Designing a minibinder against a Mucoraceae Ssb-like OB fold protein

The target is the single-stranded DNA binding protein Ssb-like OB fold domain-containing protein from Mucoraceae.

Target sequence: MLTISHLNPDQFRIDLQVQVVELIVSLETKHEQSGATIHIYEYLVGDETGCIVLNTKSELQIDSVYDIKHAYTETVEGYLRLYATDIELSSAKQLNAINTQNNRSAILLARKLY

Starting binder sequence: NKERFIELFQEALKVYYLLEINDSGLRELFERAIELFEEIIEVIPPEYSDAAERIRELIEELRRAPEGDVERKKRLVRKMVMAAYQVYPAIKSQ

Computed backbone of the complex, before any changes:
Amino acid sequence: MLTISHLNPDQFRIDLQVQVVELIVSLETKHEQSGATIHIYEYLVGDETGCIVLNTKSELQIDSVYDIKHAYTETVEGYLRLYATDIELSSAKQLNAINTQNNRSAILLARKLY
Amino acid sequence: NKERFIELFQEALKVYYLLEINDSGLRELFERAIELFEEIIEVIPPEYSDAAERIRELIEELRRAPEGDVERKKRLVRKMVMAAYQVYPAIKSQ
């Protein structure tokens, strides 16, 4: 299991445990072509080492701890983001102090210029 | 002010995602993005004036982009979103 501070760009098959800090955006809409309902959520999630923006289709509970499996990272305009679909409520009570000062999504990384 | 920035940015994020998933109505979505980011510039705190200036430049570039160059226009909105995302955590923590 990795920690948020060890996440790198273009990393895949990531397993980690995080606490949900806040909801950034919730969007519910229909896909134009299929008519299917689409849910997009962005959360700030954290552990003792840092925090990162998580994009997922799953609705999560603020302050709850989740086990994430098979996640991946991507950079968007040089900013690191986490993507996951396999997210399960953890049996862990609460993580220790969440480190929101080390925000991995707020730091401009070396850009892919091409 | 803080609350206004947060509301505008959350709406801009929704427009960005709608641009990513839709194939029609894109002109209206690009126009809505410009409206939102013009308002966002007005409420970015002075200590983040570099972000406001960046967004202003991106709006000008989006206005000049050929209507048919959809991928470039989407990329410009993405850059605006990420510029505002740099400001969002600081505003939320205040």

All structures and binding outcomes here come from computed models of the complex, not from measurements.

What does N22F/D23S/Y85Q do to the starting binder? Its loop residue Asn22 grazes target Lys30 and Glu32, Asp23 makes a backbone hydrogen bond to that glutamate, and Tyr85 in helix 4 lies against target Ile24 and Val53 while hydrogen-bonding to Glu42.

The variant comes out ahead in the prediction and becomes the reference, the design on which further mutations are made. Phe22 rests on target Glu32, Ser23 adds a hydrogen bond to it, and binder Lys92 reaches target Glu22. Gln85 only skims target Val53 and Ser105, so the loop's gains may outweigh a loss there.

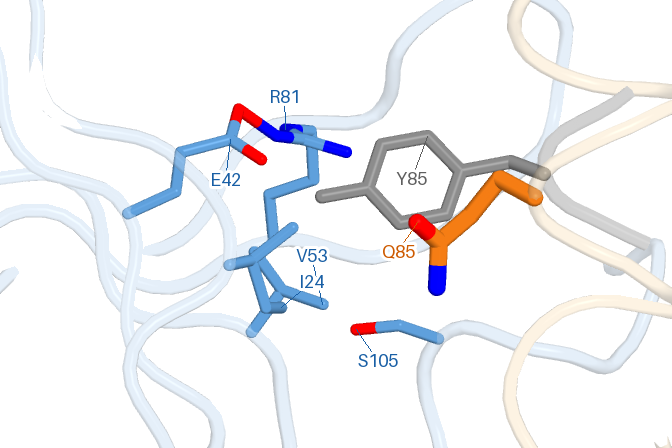
Y85Q, with the old side chain gray, the new one orange, and target Ile24, Glu42, Val53, Arg81 and Ser105 blue. Dashes in these pictures mark polar contacts in a single prediction; the text counts only contacts that most of the models share.

How does K14H/Y17M/F22D fare? In binder helix 1, Lys14 touches target Val25 and Leu27, while Tyr17 contacts target Ile40 and hydrogen-bonds to Glu42, Asn55 and Arg81. Binder Phe22 sits on target Glu32.

It comes out far behind in the prediction, with no reliable placement on the target. Methionine cannot replace tyrosine's hydroxyl, and Asp22 may repel target Glu32, but neither effect is isolated.

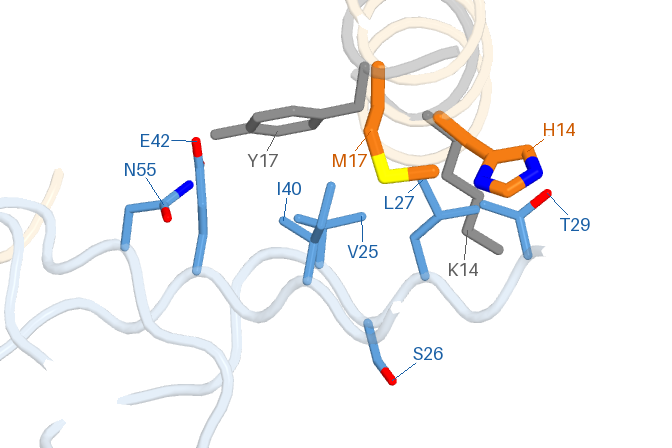
Y17M and K14H laid onto the reference pose, with target Val25, Leu27, Ile40, Glu42 and Asn55.

What about Y48F/R78Q/M82V? The binder's loop residue Tyr48 has no lasting target contact. In helix 4, Arg78 forms a salt bridge with target Glu77, and Met82 covers target Val76, Glu77 and Tyr79.

In the prediction, this variant comes out far behind. Phe48 stays off the interface, Gln78 touches target Val76, and Val82 keeps methionine's partners. Neither position 78 nor binder Lys79 now forms a salt bridge with target Glu77, and binder Lys92 leaves target Glu22. These losses may contribute, but do not clearly explain so large a drop.

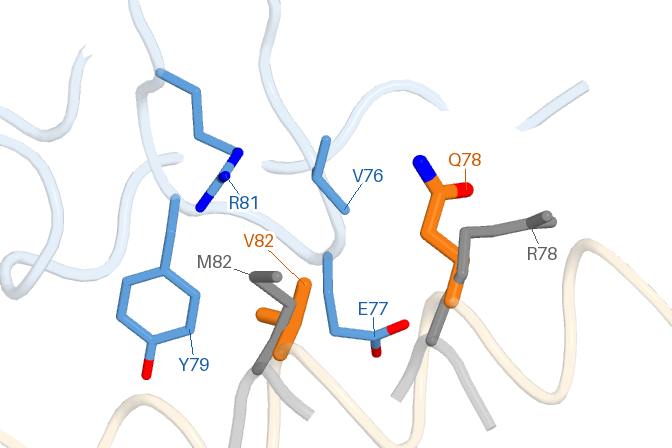
M82V and R78Q beside target Val76, Glu77, Tyr79 and Arg81.

Where does R56K/M82V/Q86L land? Binder Arg56, in helix 3, makes no regular target contact. Met82 lies over target Val76, Glu77 and Tyr79, and binder Gln86 touches and hydrogen-bonds to that tyrosine.

It comes out far behind in the prediction, and its pose is uncertain. Leucine cannot make glutamine's side-chain hydrogen bond, but there are no dependable contacts to establish a cause.

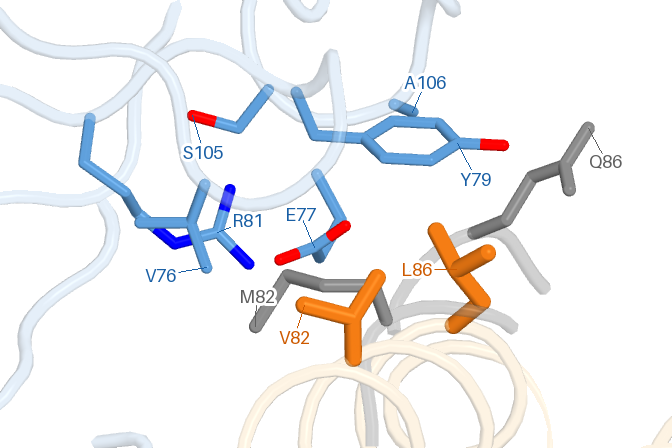
M82V and Q86L with target Val76, Glu77, Tyr79 and Ala106.

What follows from L13V/F22E/R75L? Binder Leu13 rests on target Val25, Phe22 meets target Glu32, and Arg75 in helix 4 just brushes target Glu77.

The variant finds no convincing pose and comes out far behind in the prediction. Valine may be too short to fill leucine's place, and position 22 again brings an acid toward target Glu32, though the blame cannot be divided.

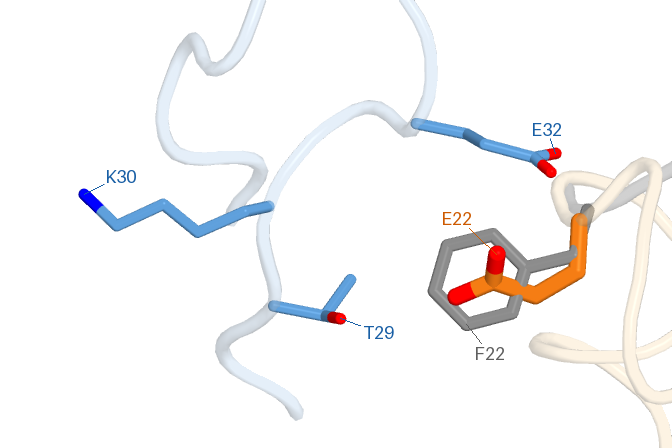
F22E laid onto the reference pose, near target Thr29, Lys30 and Glu32.

How does M82V/Q85Y/P89M, all in binder helix 4, compare? Met82 contacts target Val76, Glu77 and Tyr79, Gln85 skims target Val53 and Ser105, and Pro89 hardly reaches target Asn103.

This variant comes out far ahead in the prediction and is the new reference. The restored Tyr85 lies against target Ile24, Val53 and Arg81 and hydrogen-bonds to Glu42, while Met89 settles on target Ser105 and Ala106. Val82 keeps the same partners. Fuller packing at 85 and 89 plausibly outweighs the loss of the Lys79 salt bridge to target Glu77 and the Gln86 hydrogen bond to target Tyr79, although no mutation can take sole credit.

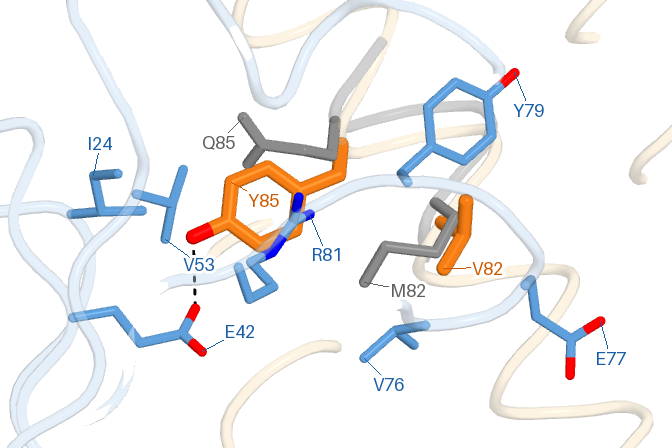
M82V and Q85Y among target Ile24, Glu42, Val53, Glu77, Tyr79 and Arg81.

What does R78Q do alone? Binder Arg78 now touches target Val76 and Glu77, forming a salt bridge with the latter.

It comes out ahead in the prediction and is carried forward as the reference. Gln78 keeps the contact with target Val76, and binder Lys79 regains its salt bridge to target Glu77. The neighboring positive side chains may have competed for one acid. Lys79 does not take over in Y48F/R78Q/M82V, so the benefit seems to depend on context.

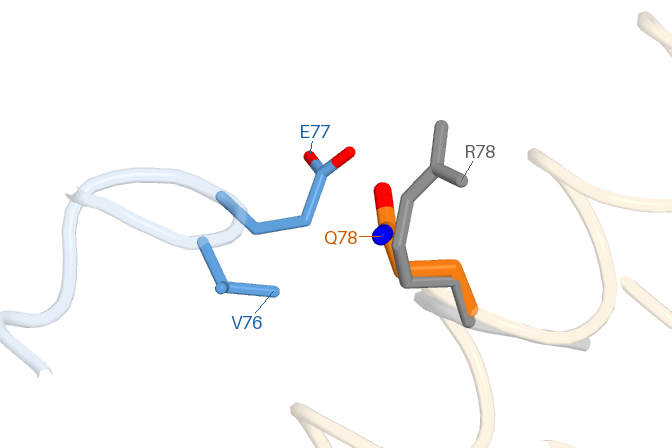
R78Q next to target Val76 and Glu77.

What happens with S23E/E57R/M89F? Binder Ser23 hydrogen-bonds to target Glu32, Glu57 in helix 3 has no stable target partner, and Met89 lies on target Ser105 and Ala106.

The variant comes out about level in the prediction, so the reference stays. Glu23 retains only the backbone bond to target Glu32, Arg57 remains off the interface, and Phe89 adds target Val53 to methionine's contacts. The changes may each be tolerated, or a gain may cancel a loss.

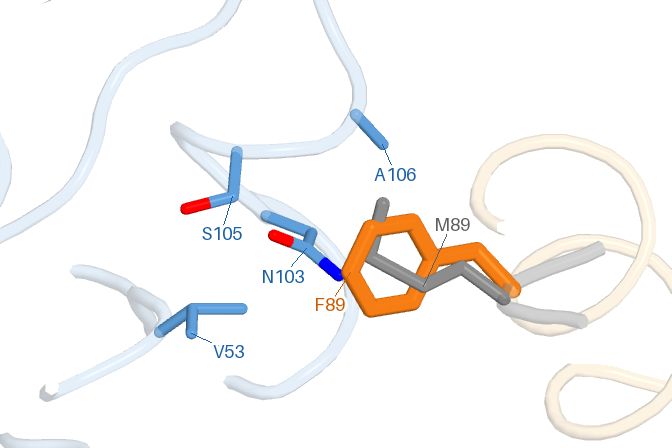
M89F with target Val53, Asn103, Ser105 and Ala106.

How does the binder respond to Y17M/K79L/Q86Y? Its Tyr17 touches target Ile40 and hydrogen-bonds to Glu42 and Asn55. Lys79 pairs with target Glu77, and Gln86 rests on target Tyr79 while bonding to the backbone of Ala106.

The result comes out far behind in the prediction. Met17 touches target Val25, Leu27, Ile40 and Glu42 without hydrogen bonds, Leu79 meets target Glu77 without a charge, and Tyr86 moves to target Leu109, Ala110 and Leu113. Added nonpolar contact apparently fails to replace well-matched polar interactions.

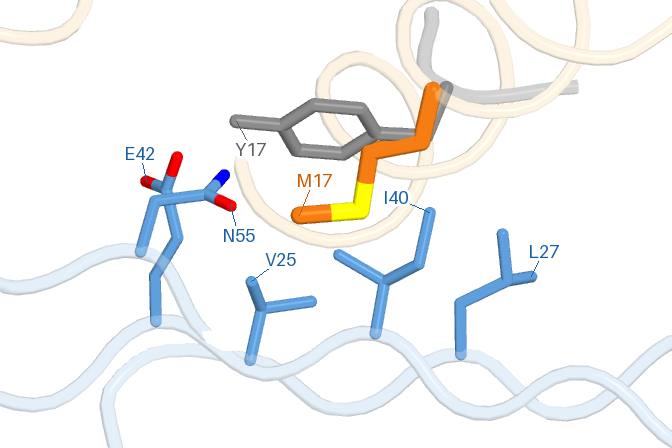
Y17M among target Val25, Leu27, Ile40, Glu42 and Asn55.

What is the effect of L18F/Q86M/Y88R? Binder Leu18 sits against target Leu27 and Thr29, Gln86 engages target Tyr79 and Ala106, and Tyr88 covers target Ile24 while hydrogen-bonding to Glu22.

In the prediction it comes out far behind, with no trustworthy binding position. Arginine could in principle pair with target Glu22, but losing the ring at 88 or the amide at 86, or crowding position 18, may cost more.

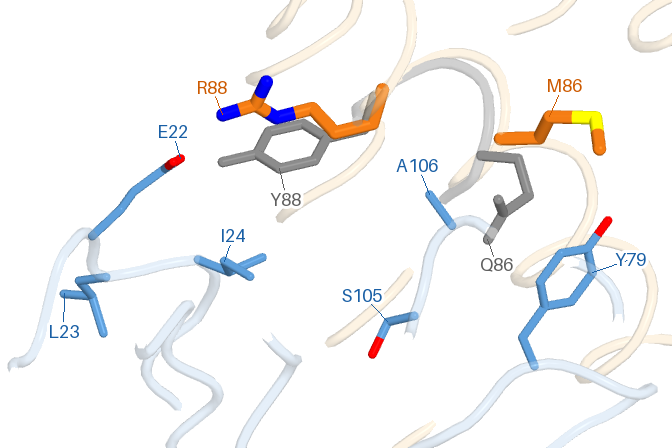
Q86M and Y88R laid onto the reference pose, with target Glu22, Ile24, Tyr79 and Ala106.

And E57R by itself? Glu57, in binder helix 3, has no persistent contact with the target.

It comes out roughly even with the reference in the prediction and is not kept. Arg57 finds no partner either, which probably explains why reversing the charge matters so little.

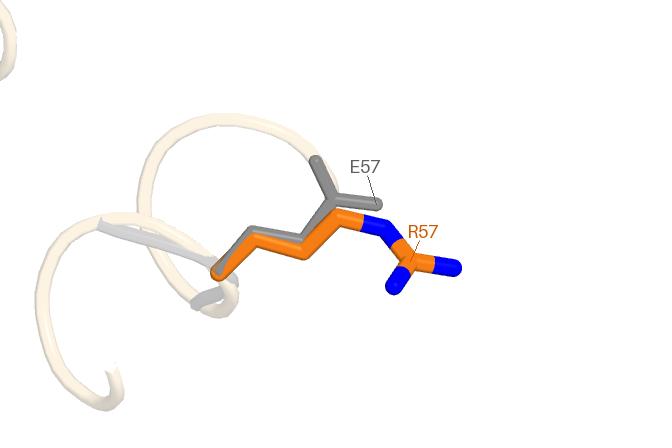
E57R, with no target residue near enough to be drawn.

Where does Q10L/S24N/Y85Q stand? Gln10 in binder helix 1 hydrogen-bonds to the backbone of target Ile24, and the loop's Ser24 bonds to target Glu32. Binder Tyr85 contacts target Ile24, Val53, Arg81 and Glu42.

This combination comes out far behind in the prediction. Leu10 merely grazes target Val25 and Leu27, Asn24 brushes target Gln33, and binder Ser23 loses its backbone bond to target Glu32. Gln85 hydrogen-bonds to target Glu42 and Arg81 but lacks the ring's packing. Several anchors seem to loosen together.

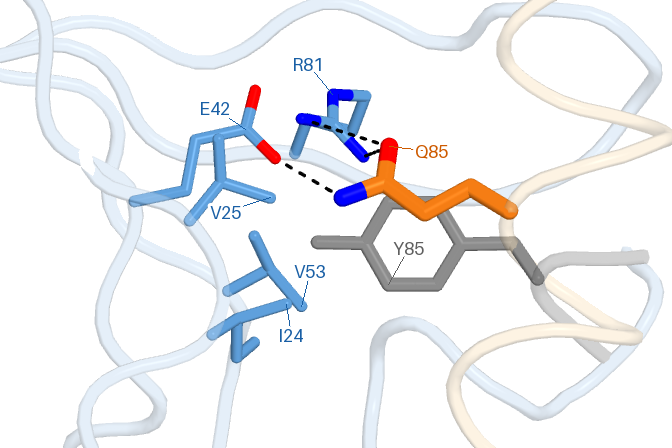
Y85Q with target Ile24, Val25, Glu42, Val53 and Arg81.

What comes of Q10D/L13P/Y85Q? Binder Gln10 bonds to the backbone of target Ile24, Leu13 touches target Val25, and Tyr85 spans target Ile24, Val53 and Arg81 while bonding to Glu42.

It comes out far behind in the prediction and cannot be placed reliably. Proline may disrupt helix 1, compounding a shorter side chain at 10 and the missing ring at 85.

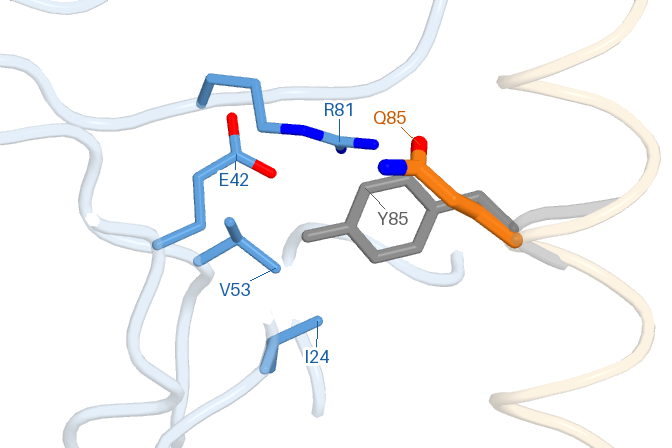
Y85Q laid onto the reference pose, beside target Ile24, Glu42, Val53 and Arg81.

How does Y17V/S24Y/Q78A perform? Binder Tyr17 contacts target Ile40, Glu42 and Asn55, Ser24 hydrogen-bonds to target Glu32, and Gln78 leans on target Val76.

The variant comes out far behind in the prediction, in a shifted pose. Val17 touches target Leu27 and Ile40, Tyr24 lies on target Glu32 and keeps the backbone bond, and Ala78 meets target Glu77. Binder Glu20 gains a salt bridge to target Arg81, but Gln10 and Lys79 lose their polar links. As with Y17M, losing tyrosine's hydrogen bonds is a plausible contributor.

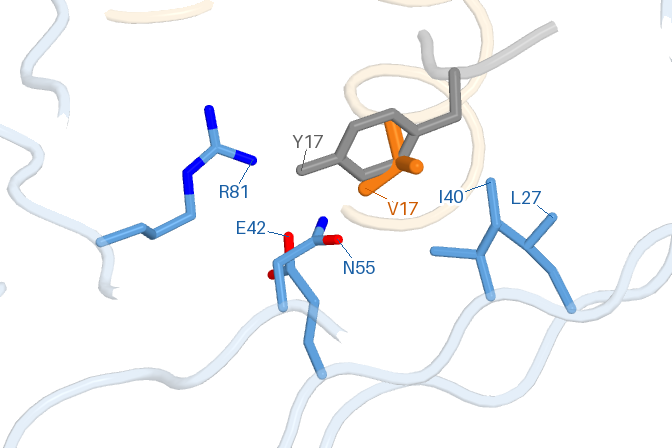
Y17V near target Leu27, Ile40, Glu42, Asn55 and Arg81.

What does Q10E/S24E/Q86H bring? Binder Gln10 and Gln86 bond to the target backbone at Ile24 and Ala106 respectively, Gln86 also touches target Tyr79, and Ser24 holds target Glu32.

Compared with the reference, it comes out far behind in the prediction. The binder slides, placing Glu10 on target Leu27 and Glu24 by target His31 and Gln33, while His86 hydrogen-bonds to target Tyr79. Glutamate lacks glutamine's hydrogen-bond donor at 10 and may repel target Glu32 from position 24, either of which could displace helix 1.

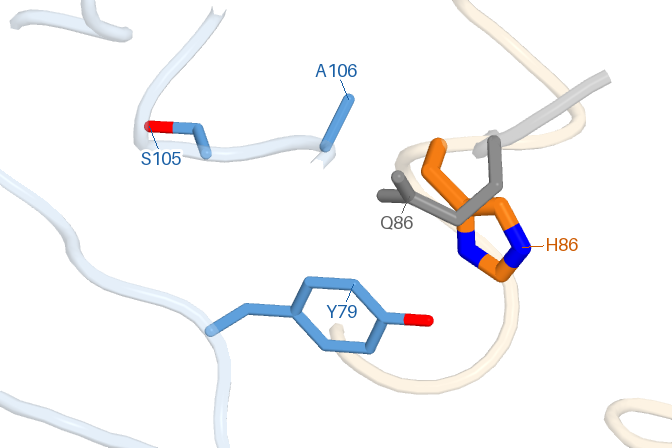
Q86H beside target Tyr79, Ser105 and Ala106.

What about Q10G alone? It removes the side chain of binder Gln10, which hydrogen-bonds to the backbone of target Ile24.

This single mutation comes out far behind in the prediction. Gly10 scarcely reaches target Val25, binder Lys14 loses contact with that valine, and the Lys79 salt bridge to target Glu77 disappears. The glutamine's bond probably helps position the whole binder, though glycine may also destabilize the helix.

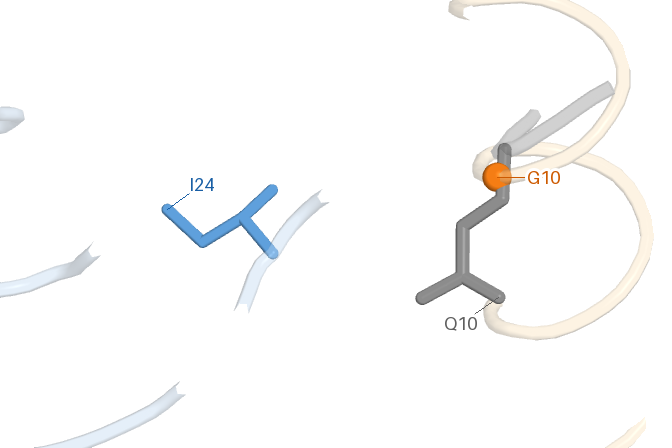
Q10G next to target Ile24.

How does F5A/Q78R/V82M turn out? Phe5 in binder helix 1 has no consistent target contact, Gln78 touches target Val76, and Val82 sits on target Glu77 and Tyr79.

It comes out behind in the prediction. Arg78 recovers its salt bridge to target Glu77 and Met82 adds target Val76, but binder Tyr85 loses target Arg81 and Gln86 loses its bond to target Ala106. The longer side chains may disturb contacts farther along helix 4, and Ala5 could affect the binder's own fold.

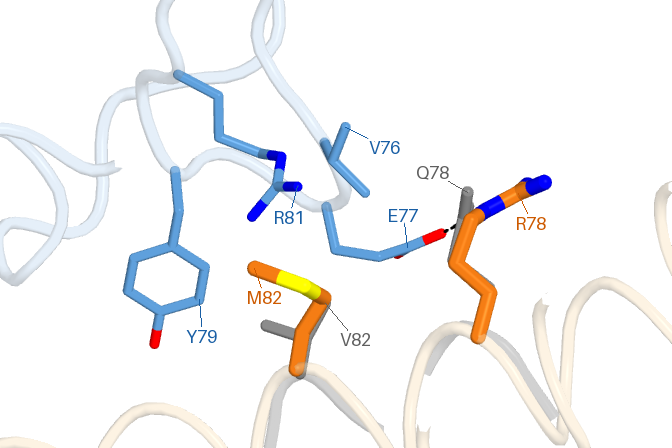
V82M and Q78R with target Val76, Glu77, Tyr79 and Arg81.

What results from K79H/V82K/Q86N? Binder Lys79 forms a salt bridge with target Glu77, Val82 rests on target Glu77 and Tyr79, and Gln86 reaches target Tyr79 and Ala106.

In the prediction, the variant comes out far behind. His79 hydrogen-bonds to target Glu77, and Lys82 bonds to that residue's backbone while keeping valine's contacts, but neither forms a salt bridge. Asn86 only brushes target Ala106. The lost charge pair and shorter amide are likely costs.

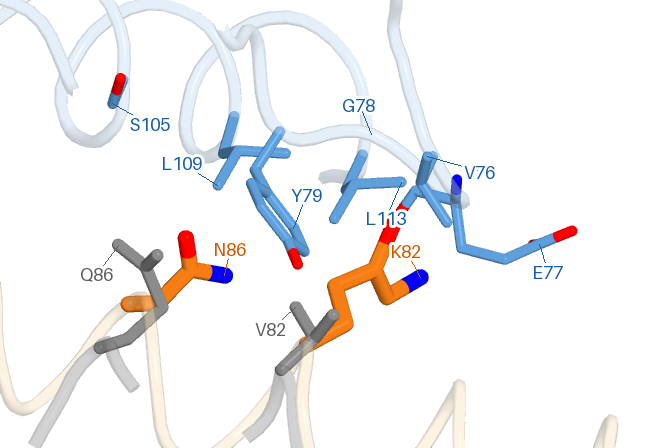
V82K and Q86N near target Val76, Glu77, Tyr79 and Ser105.

Where does L18Y/V82N/Q86V place? Binder Leu18 touches target Leu27 and Thr29, Val82 meets target Glu77 and Tyr79, and Gln86 contacts that tyrosine and the backbone of target Ala106.

It comes out far behind the reference in the prediction. Tyr18 keeps leucine's partners, Asn82 trades target Tyr79 for Val76, and Val86 retains only target Tyr79. Binder Lys79 loses its salt bridge and Met89 leaves target Ser105, suggesting that helix 4 is less well seated.

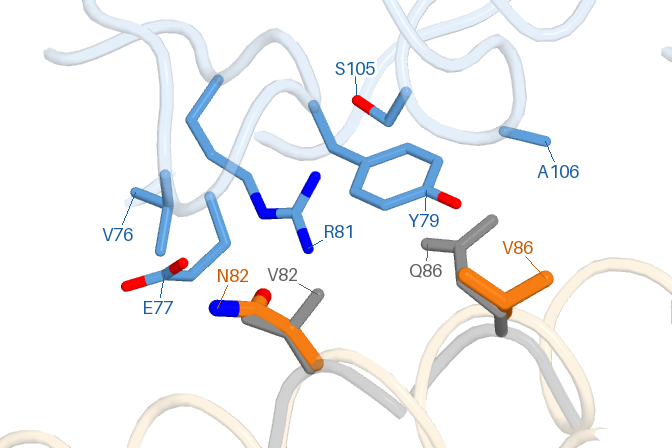
V82N and Q86V with target Val76, Glu77, Tyr79, Ser105 and Ala106.

The best design overall is the reference established by R78Q alone. It carries N22F/D23S/R78Q/M82V/P89M, with Tyr85 restored, and comes out far ahead of the start in the prediction, with a confidently modelled interface.

Final binder sequence: NKERFIELFQEALKVYYLLEIFSSGLRELFERAIELFEEIIEVIPPEYSDAAERIRELIEELRRAPEGDVERKKRLVQKMVVAAYQVYMAIKSQ

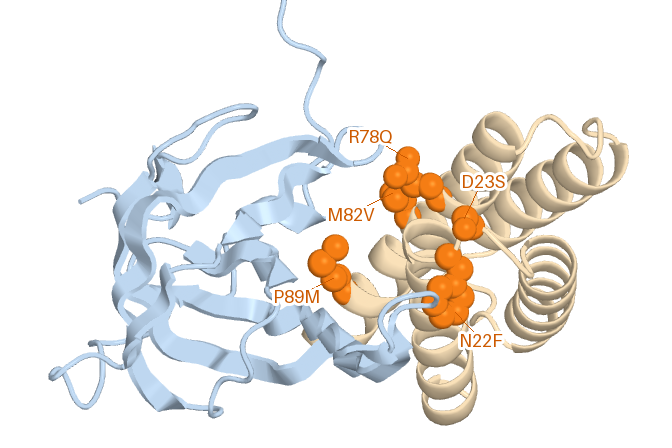
The final complex, with the target pale blue, the binder pale orange and side chains that differ from the start as orange spheres.

The predictions favor a binder that combines nonpolar packing with well-placed hydrogen bonds. In helix 1, that means Gln10 reaching the backbone of target Ile24, and Tyr17 bonding to target Glu42 and Asn55. Around them, Leu13, Lys14, Leu18 and Ile21 cover the patch formed by target Val25, Leu27, Thr29, Ile38 and Ile40. In the following loop, Phe22, Ser23 and Ser24 hold target Glu32, with position 23 appearing the most tolerant.

In helix 4, the predictions favor neutral Gln78 beside a positive Lys79 that pairs with target Glu77, and compact Val82 against target Tyr79. They also favor Gln86 reaching the backbone of target Ala106, and methionine or phenylalanine at 89 over target Ser105 and Ala106. Binder Tyr85 and Tyr88 each offer a ring to target Ile24 and a hydrogen bond to a target acid, Glu42 and Glu22 respectively, with binder Lys92 also pairing with the latter.

The predictions disfavor replacing binder Gln10, Tyr17 or Gln86, placing acids at 22 or 24, and putting proline or glycine within helix 1. Of these changes, only Q10G is tested alone, so the rest are inferences from combined mutations.